# Editing a nanobody against a DUF2059 domain

The surface covered by this nanobody was mostly helical, mixing hydrophobic side chains with charged ones and bordered by loops and the chain's N-terminus. It belonged to the target, a DUF2059 domain-containing protein from Candidatus Falkowbacteria. All structures and outcomes here were computational predictions, untested by experiment.

Target sequence: MAQPAAVQTIAAKIMAAVGSEHLPAEAKELIQENLEAQILRRLGLIIIEHLDEEGLKAYEQLTAGGALPTAGEMQSFLEAYLPDYEEKVKAGMGEFMKEVAEIIQKSHAKS

Starting nanobody: QVQLQESGGGLVQAGGSLRLSCAAAGRTYSTDAVGWFRQAPGKEREFVGTMLLSNGRTYYADSVKGRFIISRDNAKNTVYLQMNSLKPEDTAVYYCAARTFNFFPGATKYYWGQGTQVTVSS

A model of the two together, with the target as the first chain:
């Protein structure tokens, strides 16, 4: 399954920042998987929040058949309806990482 | 577990109005949008409109645009569908649905209400 190239890297950076490298391998794997899922949800929301009305309707049609779009179909969709997708994702993920950093700093300050 | 409860359906004359409610009950559910869908007898369920909960933005199917308005009351945890200028072809069971978004559209999940009947007489 194709994912945005940064998803695994971002999840690994968050795991390092919360100090979870010392955990058993099984625990780290579960945390990594959960973080990746949350990142994928956030990427979906970033896309939806930046689409215009025609893009939103097209997105609804892309999901209507129950089948997953191919990587090519997803790329064609983004080129048609959000051609600056990479810039929007980069900005949105930057804000997400700031939110995460604030949570981590508050957690460490109270420990 | 989230429970969605539609209400406000009924019988109305063509040209009239109804307001449907979708109240969320239960706890610990992450929701990105609330949508409205409808199903007429013998037809497939069709999209009516959606509200994005993060920013309140709405979008609608062409068949209802300009006549239907989605709104919300966060204090009551309720989303509304105001249906104006109703036509007999709006007759259907109306469902609200909570959904999440994902980079992969097929991973989108829907949590459906039970439905409320709207009947528009000519």
């Amino acid at each position: 399954m194709a994912q945005p190239a940064a998803v695994q890297t971002i999840a690994a950076k968050i795991m390092a920042a919360v100090g979870s490298e010392h955990l058993p391998a099984e625990a780290k794997e579960l945390i990594q998987e959960n973080l990746e899922a949350q990142i994928l949800r956030r990427l979906g929301l970033i896309i939806i929040e930046h689409l215009d009305e025609e893009g939103l309707k097209a997105y609804e049609q892309l999901t209507a058949g129950g089948a997953l779009p191919t990587a090519g179909e997803m790329q064609s969709f983004l080129e048609a309806y959000l051609p600056d997708y990479e810039e929007k994702v980069k900005a949105g993920m930057g804000e997400f990482m700031k939110e995460v950093a604030e949570i981590i700093q508050k957690s460490h300050a109270k420990s | 577990q989230v429970q969605l409860q539609e209400s406000g359906g009924g019988l109305v004359q063509a040209g009239g109005s109804l307001r449907l409610s979708c109240a969320a009950a239960g706890r610990t559910y992450s929701t990105d949008a609330v949508g409205w869908f409808r199903q007429a007898p013998g037809k497939e369920r069709e999209f009516v409109g959606t509200m994005l909960l993060s920013n309140g933005r709405t979008y609608y199917a062409d068949s209802v645009k300009g006549r239907f308005i989605i709104s919300r009351d966060n204090a009551k945890n309720t989303v509304y569908l105001q249906m104006n200028s109703l036509k007999p072809e709006d007759t259907a069971v109306y469902y609200c649905a909570a959904r999440t978004f994902n980079f992969f559209p097929g991973a989108t999940k829907y949590y459906w209400g039970q439905g409320t009947q709207v009947t528009v007489s000519s």

Residues were numbered sequentially along each chain, without an antibody numbering scheme. Every round edited the binder's best design so far, called the reference, and was compared with it.

## Round 1: D32L

Making D32L sent predicted binding sharply down. Asp32, in the binder's CDR1, had formed a salt bridge with target Arg41, and the leucine variant could not be placed reliably on the target. Putting a hydrocarbon side chain beside a positive charge probably contributed. The starting design remained the reference.

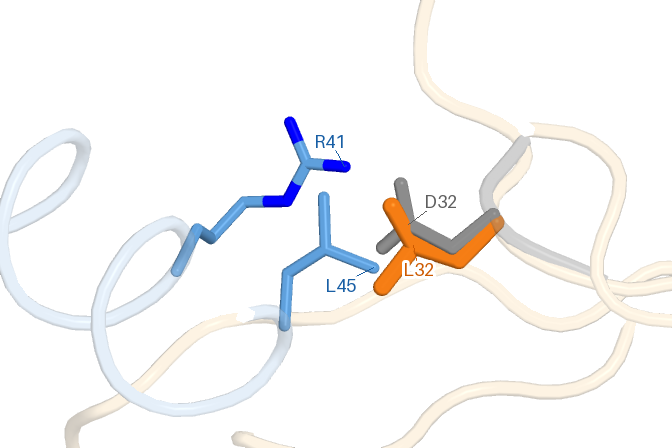
D32L laid onto the earlier pose near target Arg41 and Leu45, with the old side chain gray, the new one orange and target residues blue. Here and below, any dashes link polar atoms that lie close in one sampled model; the text counts only contacts that most of the models share.

## Round 2: S54A

For S54A, the computed binding verdict was neutral. Ser54 in CDR2 had hydrogen-bonded to target Glu49, whereas alanine made no lasting contact. That bond was apparently worth little, as often happens when water can satisfy both partners. The edit was not kept.

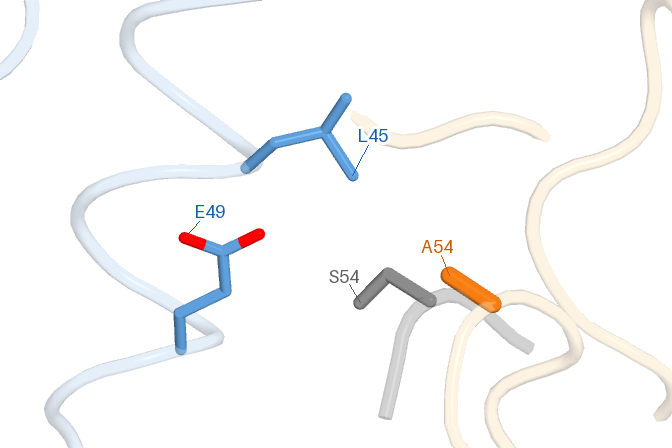
S54A beside target Leu45 and Glu49.

## Round 3: F101N

In the F101N variant, the modelled interaction was weakened. Phe101 in CDR3 had lain against target Gly44, Leu45, Ile48 and Tyr59. Glycine leaves room on a helix face for a flat ring, and a small polar asparagine presumably covered this patch poorly. Its binding geometry was uncertain, and serine, phenylalanine and all other reference residues stayed as they were.

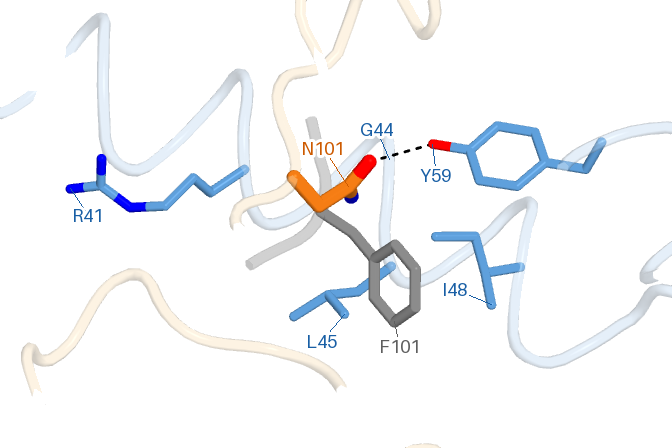
F101N among target Arg41, Gly44, Leu45, Ile48 and Tyr59.

## Round 4: P105A

According to the model, P105A likely diminished binding greatly. Pro105 in CDR3 had nestled against target Tyr59, Pro69 and Met74, and no dependable complex emerged with alanine. Proline supplies nonpolar surface and restricts the backbone, so both packing and loop shape may have suffered. Proline stayed.

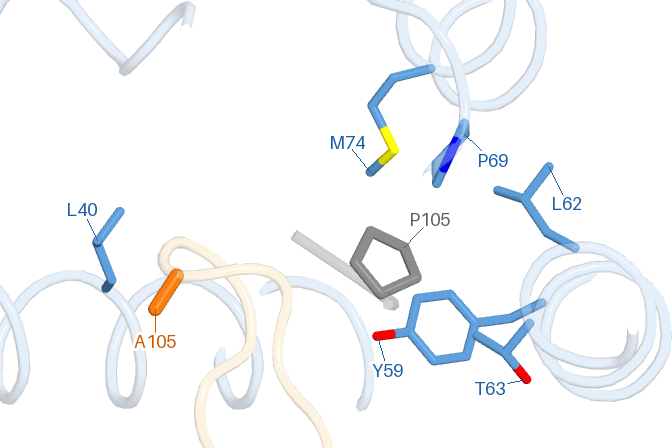
P105A overlaid on the earlier pose, with target Leu40, Tyr59, Leu62, Thr63, Pro69 and Met74.

## Round 5: S54N

Predicted binding after S54N was about the same. Asparagine preserved serine's hydrogen bond to target Glu49, while binder Phe104 lost contact with target Met1. Together with the alanine result, this suggested a tolerant position. The reference was unchanged.

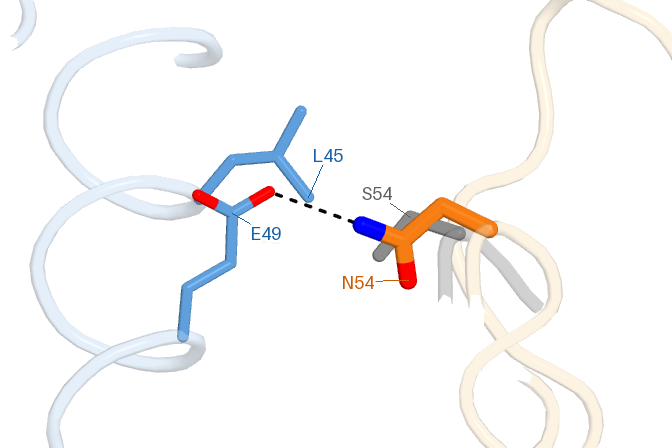
S54N beside target Leu45 and Glu49.

## Round 6: F101W

Relative to the reference, F101W greatly reduced expected binding. The model found no convincing arrangement to replace phenylalanine's fit against target Gly44, Leu45, Ile48 and Tyr59. Aromatic character alone was evidently insufficient, and tryptophan's fused rings may have been too bulky. The edit was dropped.

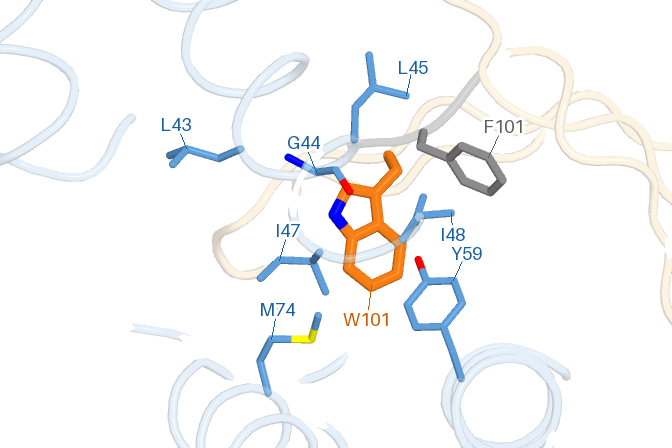
F101W with target Leu43, Gly44, Leu45, Ile47, Ile48, Tyr59 and Met74.

## Round 7: F103D

With F103D in the binder, predicted binding fell steeply. Phe103 in CDR3 had packed against target Pro4, Leu43, Ile47 and Tyr85, and its backbone had hydrogen-bonded to that of target Leu40. The aspartate variant had no trustworthy pose, plausibly because burying a charge in so nonpolar a site is costly. Phenylalanine was retained.

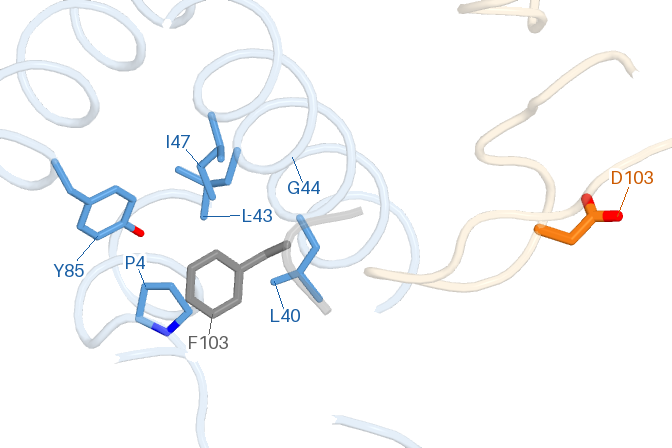
F103D superimposed on the earlier pose, with target Pro4, Leu40, Leu43, Gly44, Ile47 and Tyr85.

## Round 8: L52Q

The modelled verdict on L52Q was strongly unfavorable. Leu52 in CDR2 had rested on target Ile48, which binder Phe101 also touched. Glutamine's amide probably made a poor partner for this hydrophobic patch, although the variant's position was too uncertain to confirm that. Leucine stayed.

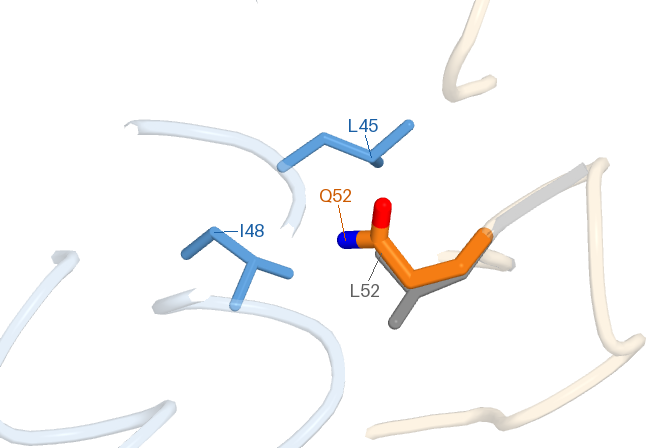
L52Q laid onto the earlier pose near target Leu45 and Ile48.

## Round 9: F103V

In the F103V variant, the predicted interaction was much weakened. Valine kept the position nonpolar, yet gave no reliable complex. It was probably too short to span target Pro4, Leu43, Ile47 and Tyr85 as phenylalanine had, suggesting that this site needed size as well as hydrophobicity. The edit was discarded.

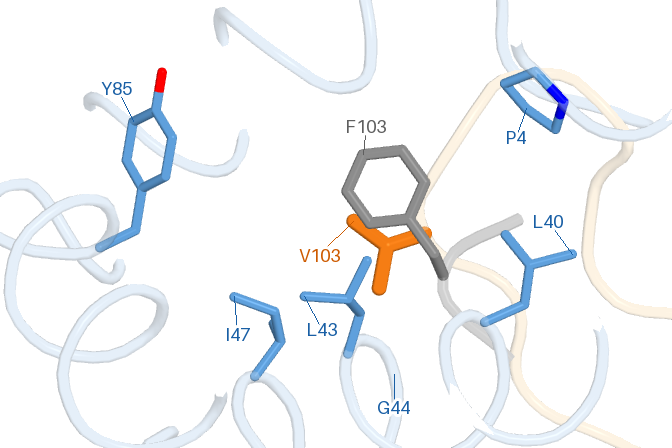
F103V among target Pro4, Leu40, Leu43, Gly44, Ile47 and Tyr85.

## Round 10: F104G

The model indicated that F104G likely diminished binding severely. Phe104 in CDR3 had covered target Met1, Gln3 and Leu40, and the glycine variant found no clear placement. Removing the side chain both takes away packing surface and frees the backbone, and either could have mattered. The reference stood.

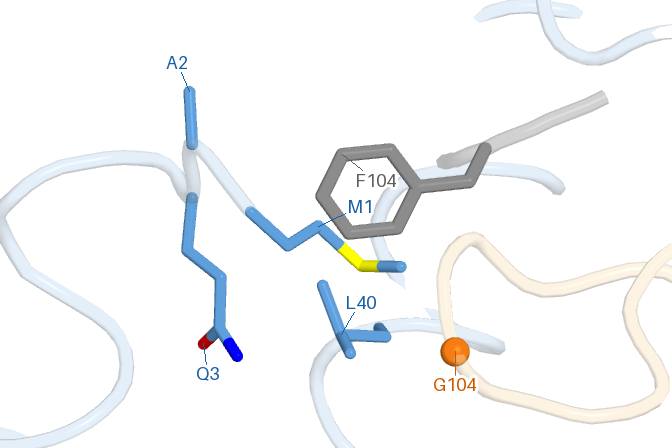
F104G overlaid on the earlier pose, with target Met1, Ala2, Gln3 and Leu40.

## Round 11: G106I

Computed binding after G106I was far weaker. Gly106 in CDR3 had only grazed target Leu68 and Pro69, so lost contacts hardly explained the result. Isoleucine, which left the pose unresolved, may have crowded the target loop or disallowed a backbone turn that glycine permits. Glycine stayed.

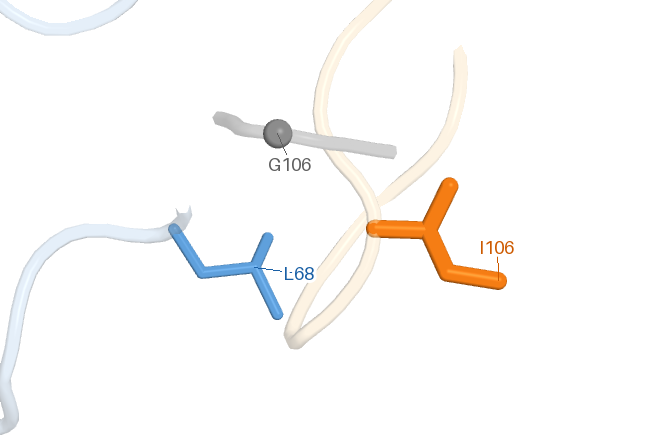
G106I superimposed on the earlier pose next to target Leu68.

## Round 12: D32T

Compared with the reference, D32T reduced predicted binding. Threonine could not reproduce aspartate's charge pairing with target Arg41, and the complex was uncertain. The loss was milder than with leucine, perhaps because a small polar residue suited these surroundings better. Aspartate was retained.

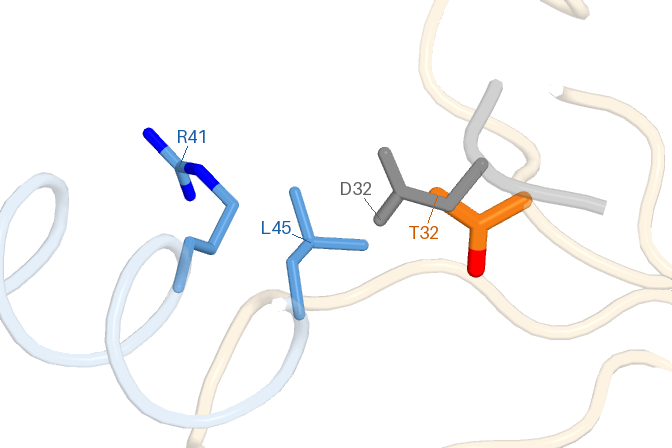
D32T near target Arg41 and Leu45.

## Round 13: Y59M+T100A

Making Y59M+T100A drove expected binding far down. Binder Tyr59 in CDR2 had packed on target Leu56 and Glu60 and hydrogen-bonded to the latter, while Thr100 in CDR3 had leaned on target Arg41. Methionine lacks the ring and hydroxyl, and alanine offers less surface. With no credible pose and two simultaneous edits, the loss could not be apportioned. Neither was kept.

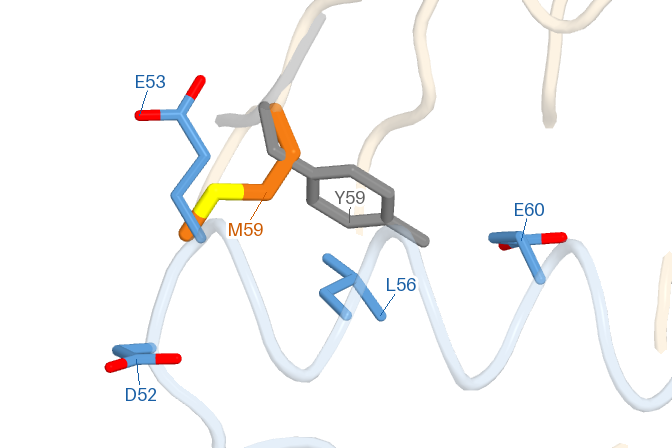
The Y59M edit with target Asp52, Glu53, Leu56 and Glu60.

## Round 14: T100I

For T100I, the predicted verdict was favorable. Like threonine, isoleucine packed on target Arg41, and its extra nonpolar surface may have suited the hydrocarbon stem of arginine. The neighboring contacts shifted too: binder Phe103 gained target Met74 and lost Pro4, binder Phe101 lost target Gly44, and binder Phe104 lost target Met1. This variant became the reference.

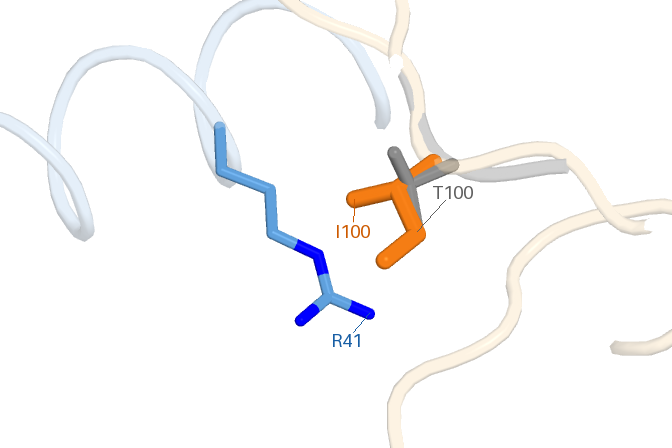
T100I against target Arg41.

## Round 15: R99Y+F104Y

In the R99Y+F104Y variant, the modelled interaction was greatly weakened. Arg99 in CDR3 had formed a salt bridge with target Glu60, while binder Phe104 now only brushed target Leu40. Losing the charge was a plausible cause, but the pose was unreliable and the hydroxyl added at position 104 could also have interfered. Both edits were dropped.

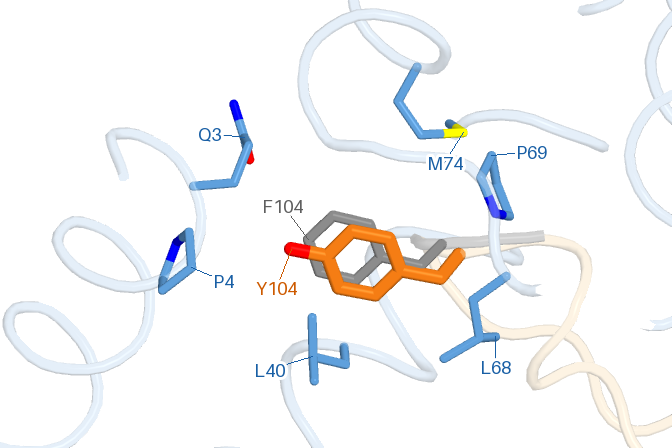
The F104Y edit with target Gln3, Pro4, Leu40, Leu68, Pro69 and Met74.

## Round 16: T108Y

By the model's account, T108Y likely diminished binding by a wide margin. Thr108 in CDR3 had made only slight contact with target Tyr59 and Thr63, and the tyrosine variant could not be positioned with confidence. There may have been no room for a ring, since light contact need not mean free space. Threonine stayed.

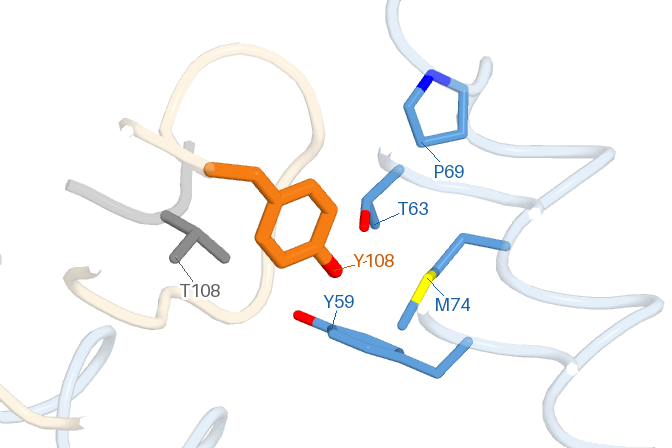
T108Y near target Tyr59, Thr63, Pro69 and Met74.

## Round 17: P105A+T108S

Predicted binding after P105A+T108S was much weaker. In this reference, binder Pro105 had packed on target Tyr59, Leu62, Thr63, Pro69 and Met74, while Thr108 had skimmed target Tyr59 and Thr63. No well-defined complex remained. P105A alone had been very costly earlier and could account for this, leaving serine's effect unknown. Neither edit was carried forward.

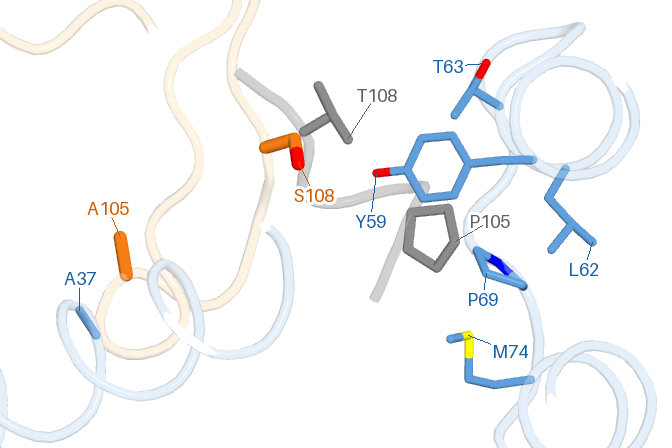
P105A+T108S laid onto the earlier pose, with target Ala37, Tyr59, Leu62, Thr63, Pro69 and Met74.

## Round 18: Y110Q

Relative to the reference, Y110Q improved computed binding. Tyr110 in CDR3 had scarcely reached target Thr63, and glutamine held no persistent contact, although binder Phe103 gained one with target Gln3. These contacts did not readily explain the gain. The variant, carrying T100I+Y110Q, became the reference.

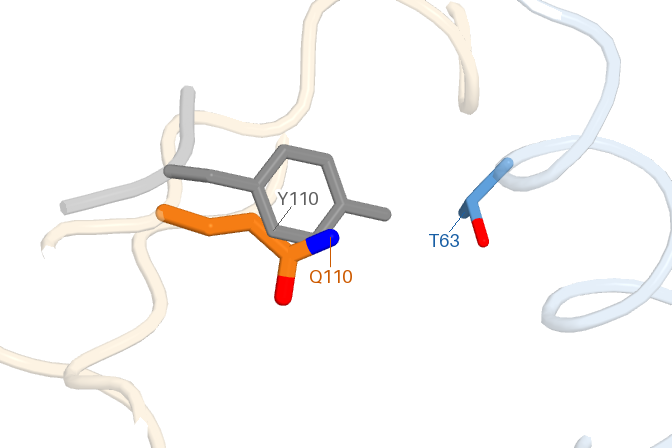
Y110Q near target Thr63.

## Round 19: R99K+F101Y

With R99K+F101Y, predicted binding went up. Lys99 kept arginine's salt bridge to target Glu60 and added a hydrogen bond to target Thr63. Tyr101 kept phenylalanine's packing on target Ile48 and Tyr59 and also reached Gly44 and Leu45. Preserving the charge and the single ring may have allowed a closer fit, but neither edit could be credited separately.

Elsewhere, binder Phe37, Thr50 and Ser54 gained contacts with target Ala64, Glu60 and Leu45, respectively. Binder Ser30 and Asp32 lost their hydrogen bond and salt bridge to target Arg41, so that charge pair was apparently dispensable in this setting. Binder Asn102 also lost its backbone hydrogen bond to target Tyr59. Both edits were kept.

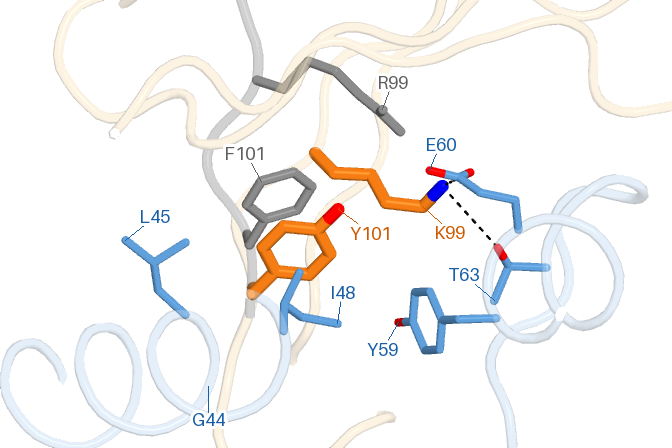
R99K+F101Y with target Gly44, Leu45, Ile48, Tyr59, Glu60 and Thr63.

## The resulting design

The best design carried R99K+T100I+F101Y+Y110Q, all in CDR3. It was predicted to bind far better than the start, with a confidently modelled interface. In that complex, binder Asp32 lay against target Leu45, and binder Gln110 packed on target Leu68 and hydrogen-bonded to the backbone of target Gly66.

Final nanobody: QVQLQESGGGLVQAGGSLRLSCAAAGRTYSTDAVGWFRQAPGKEREFVGTMLLSNGRTYYADSVKGRFIISRDNAKNTVYLQMNSLKPEDTAVYYCAAKIYNFFPGATKQYWGQGTQVTVSS

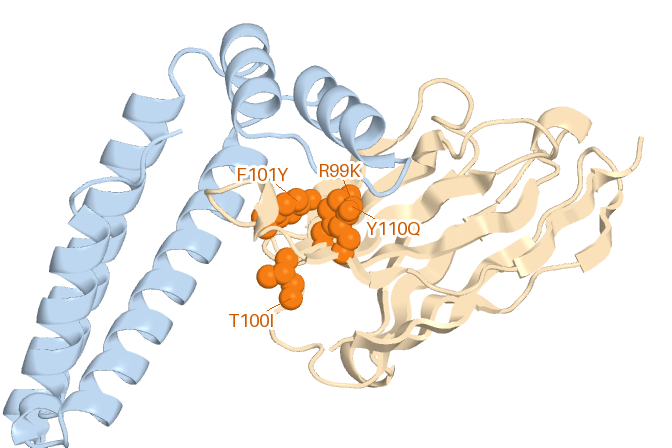
The whole final complex, with the target pale blue, the binder pale orange and side chains differing from the start as orange spheres.

## What this target wanted from a binder

The predictions favored a closely fitted hydrophobic center. That meant a single aromatic ring at binder position 101 over target Gly44, Leu45, Ile48 and Tyr59, phenylalanine at 103 against target Leu40, Leu43 and Ile47, and leucine at 52 on target Ile48. Binder Phe104, Pro105 and Gly106 were best left alone, probably for both packing and loop shape.

Around that center, the favored designs kept a positive charge at binder position 99 and a tyrosine at 59, both facing target Glu60, though these positions were edited only in pairs. Binder framework residues Asp62 and Lys65 paired with target Lys57 and Glu53 but were never varied. The model preferred aspartate at binder position 32, isoleucine at 100 and glutamine at 110, while 54 accepted serine, alanine or asparagine.

The predictions argued against small or charged replacements in the hydrophobic center, glutamine at 52, and extra bulk such as tryptophan at 101, isoleucine at 106 or tyrosine at 108.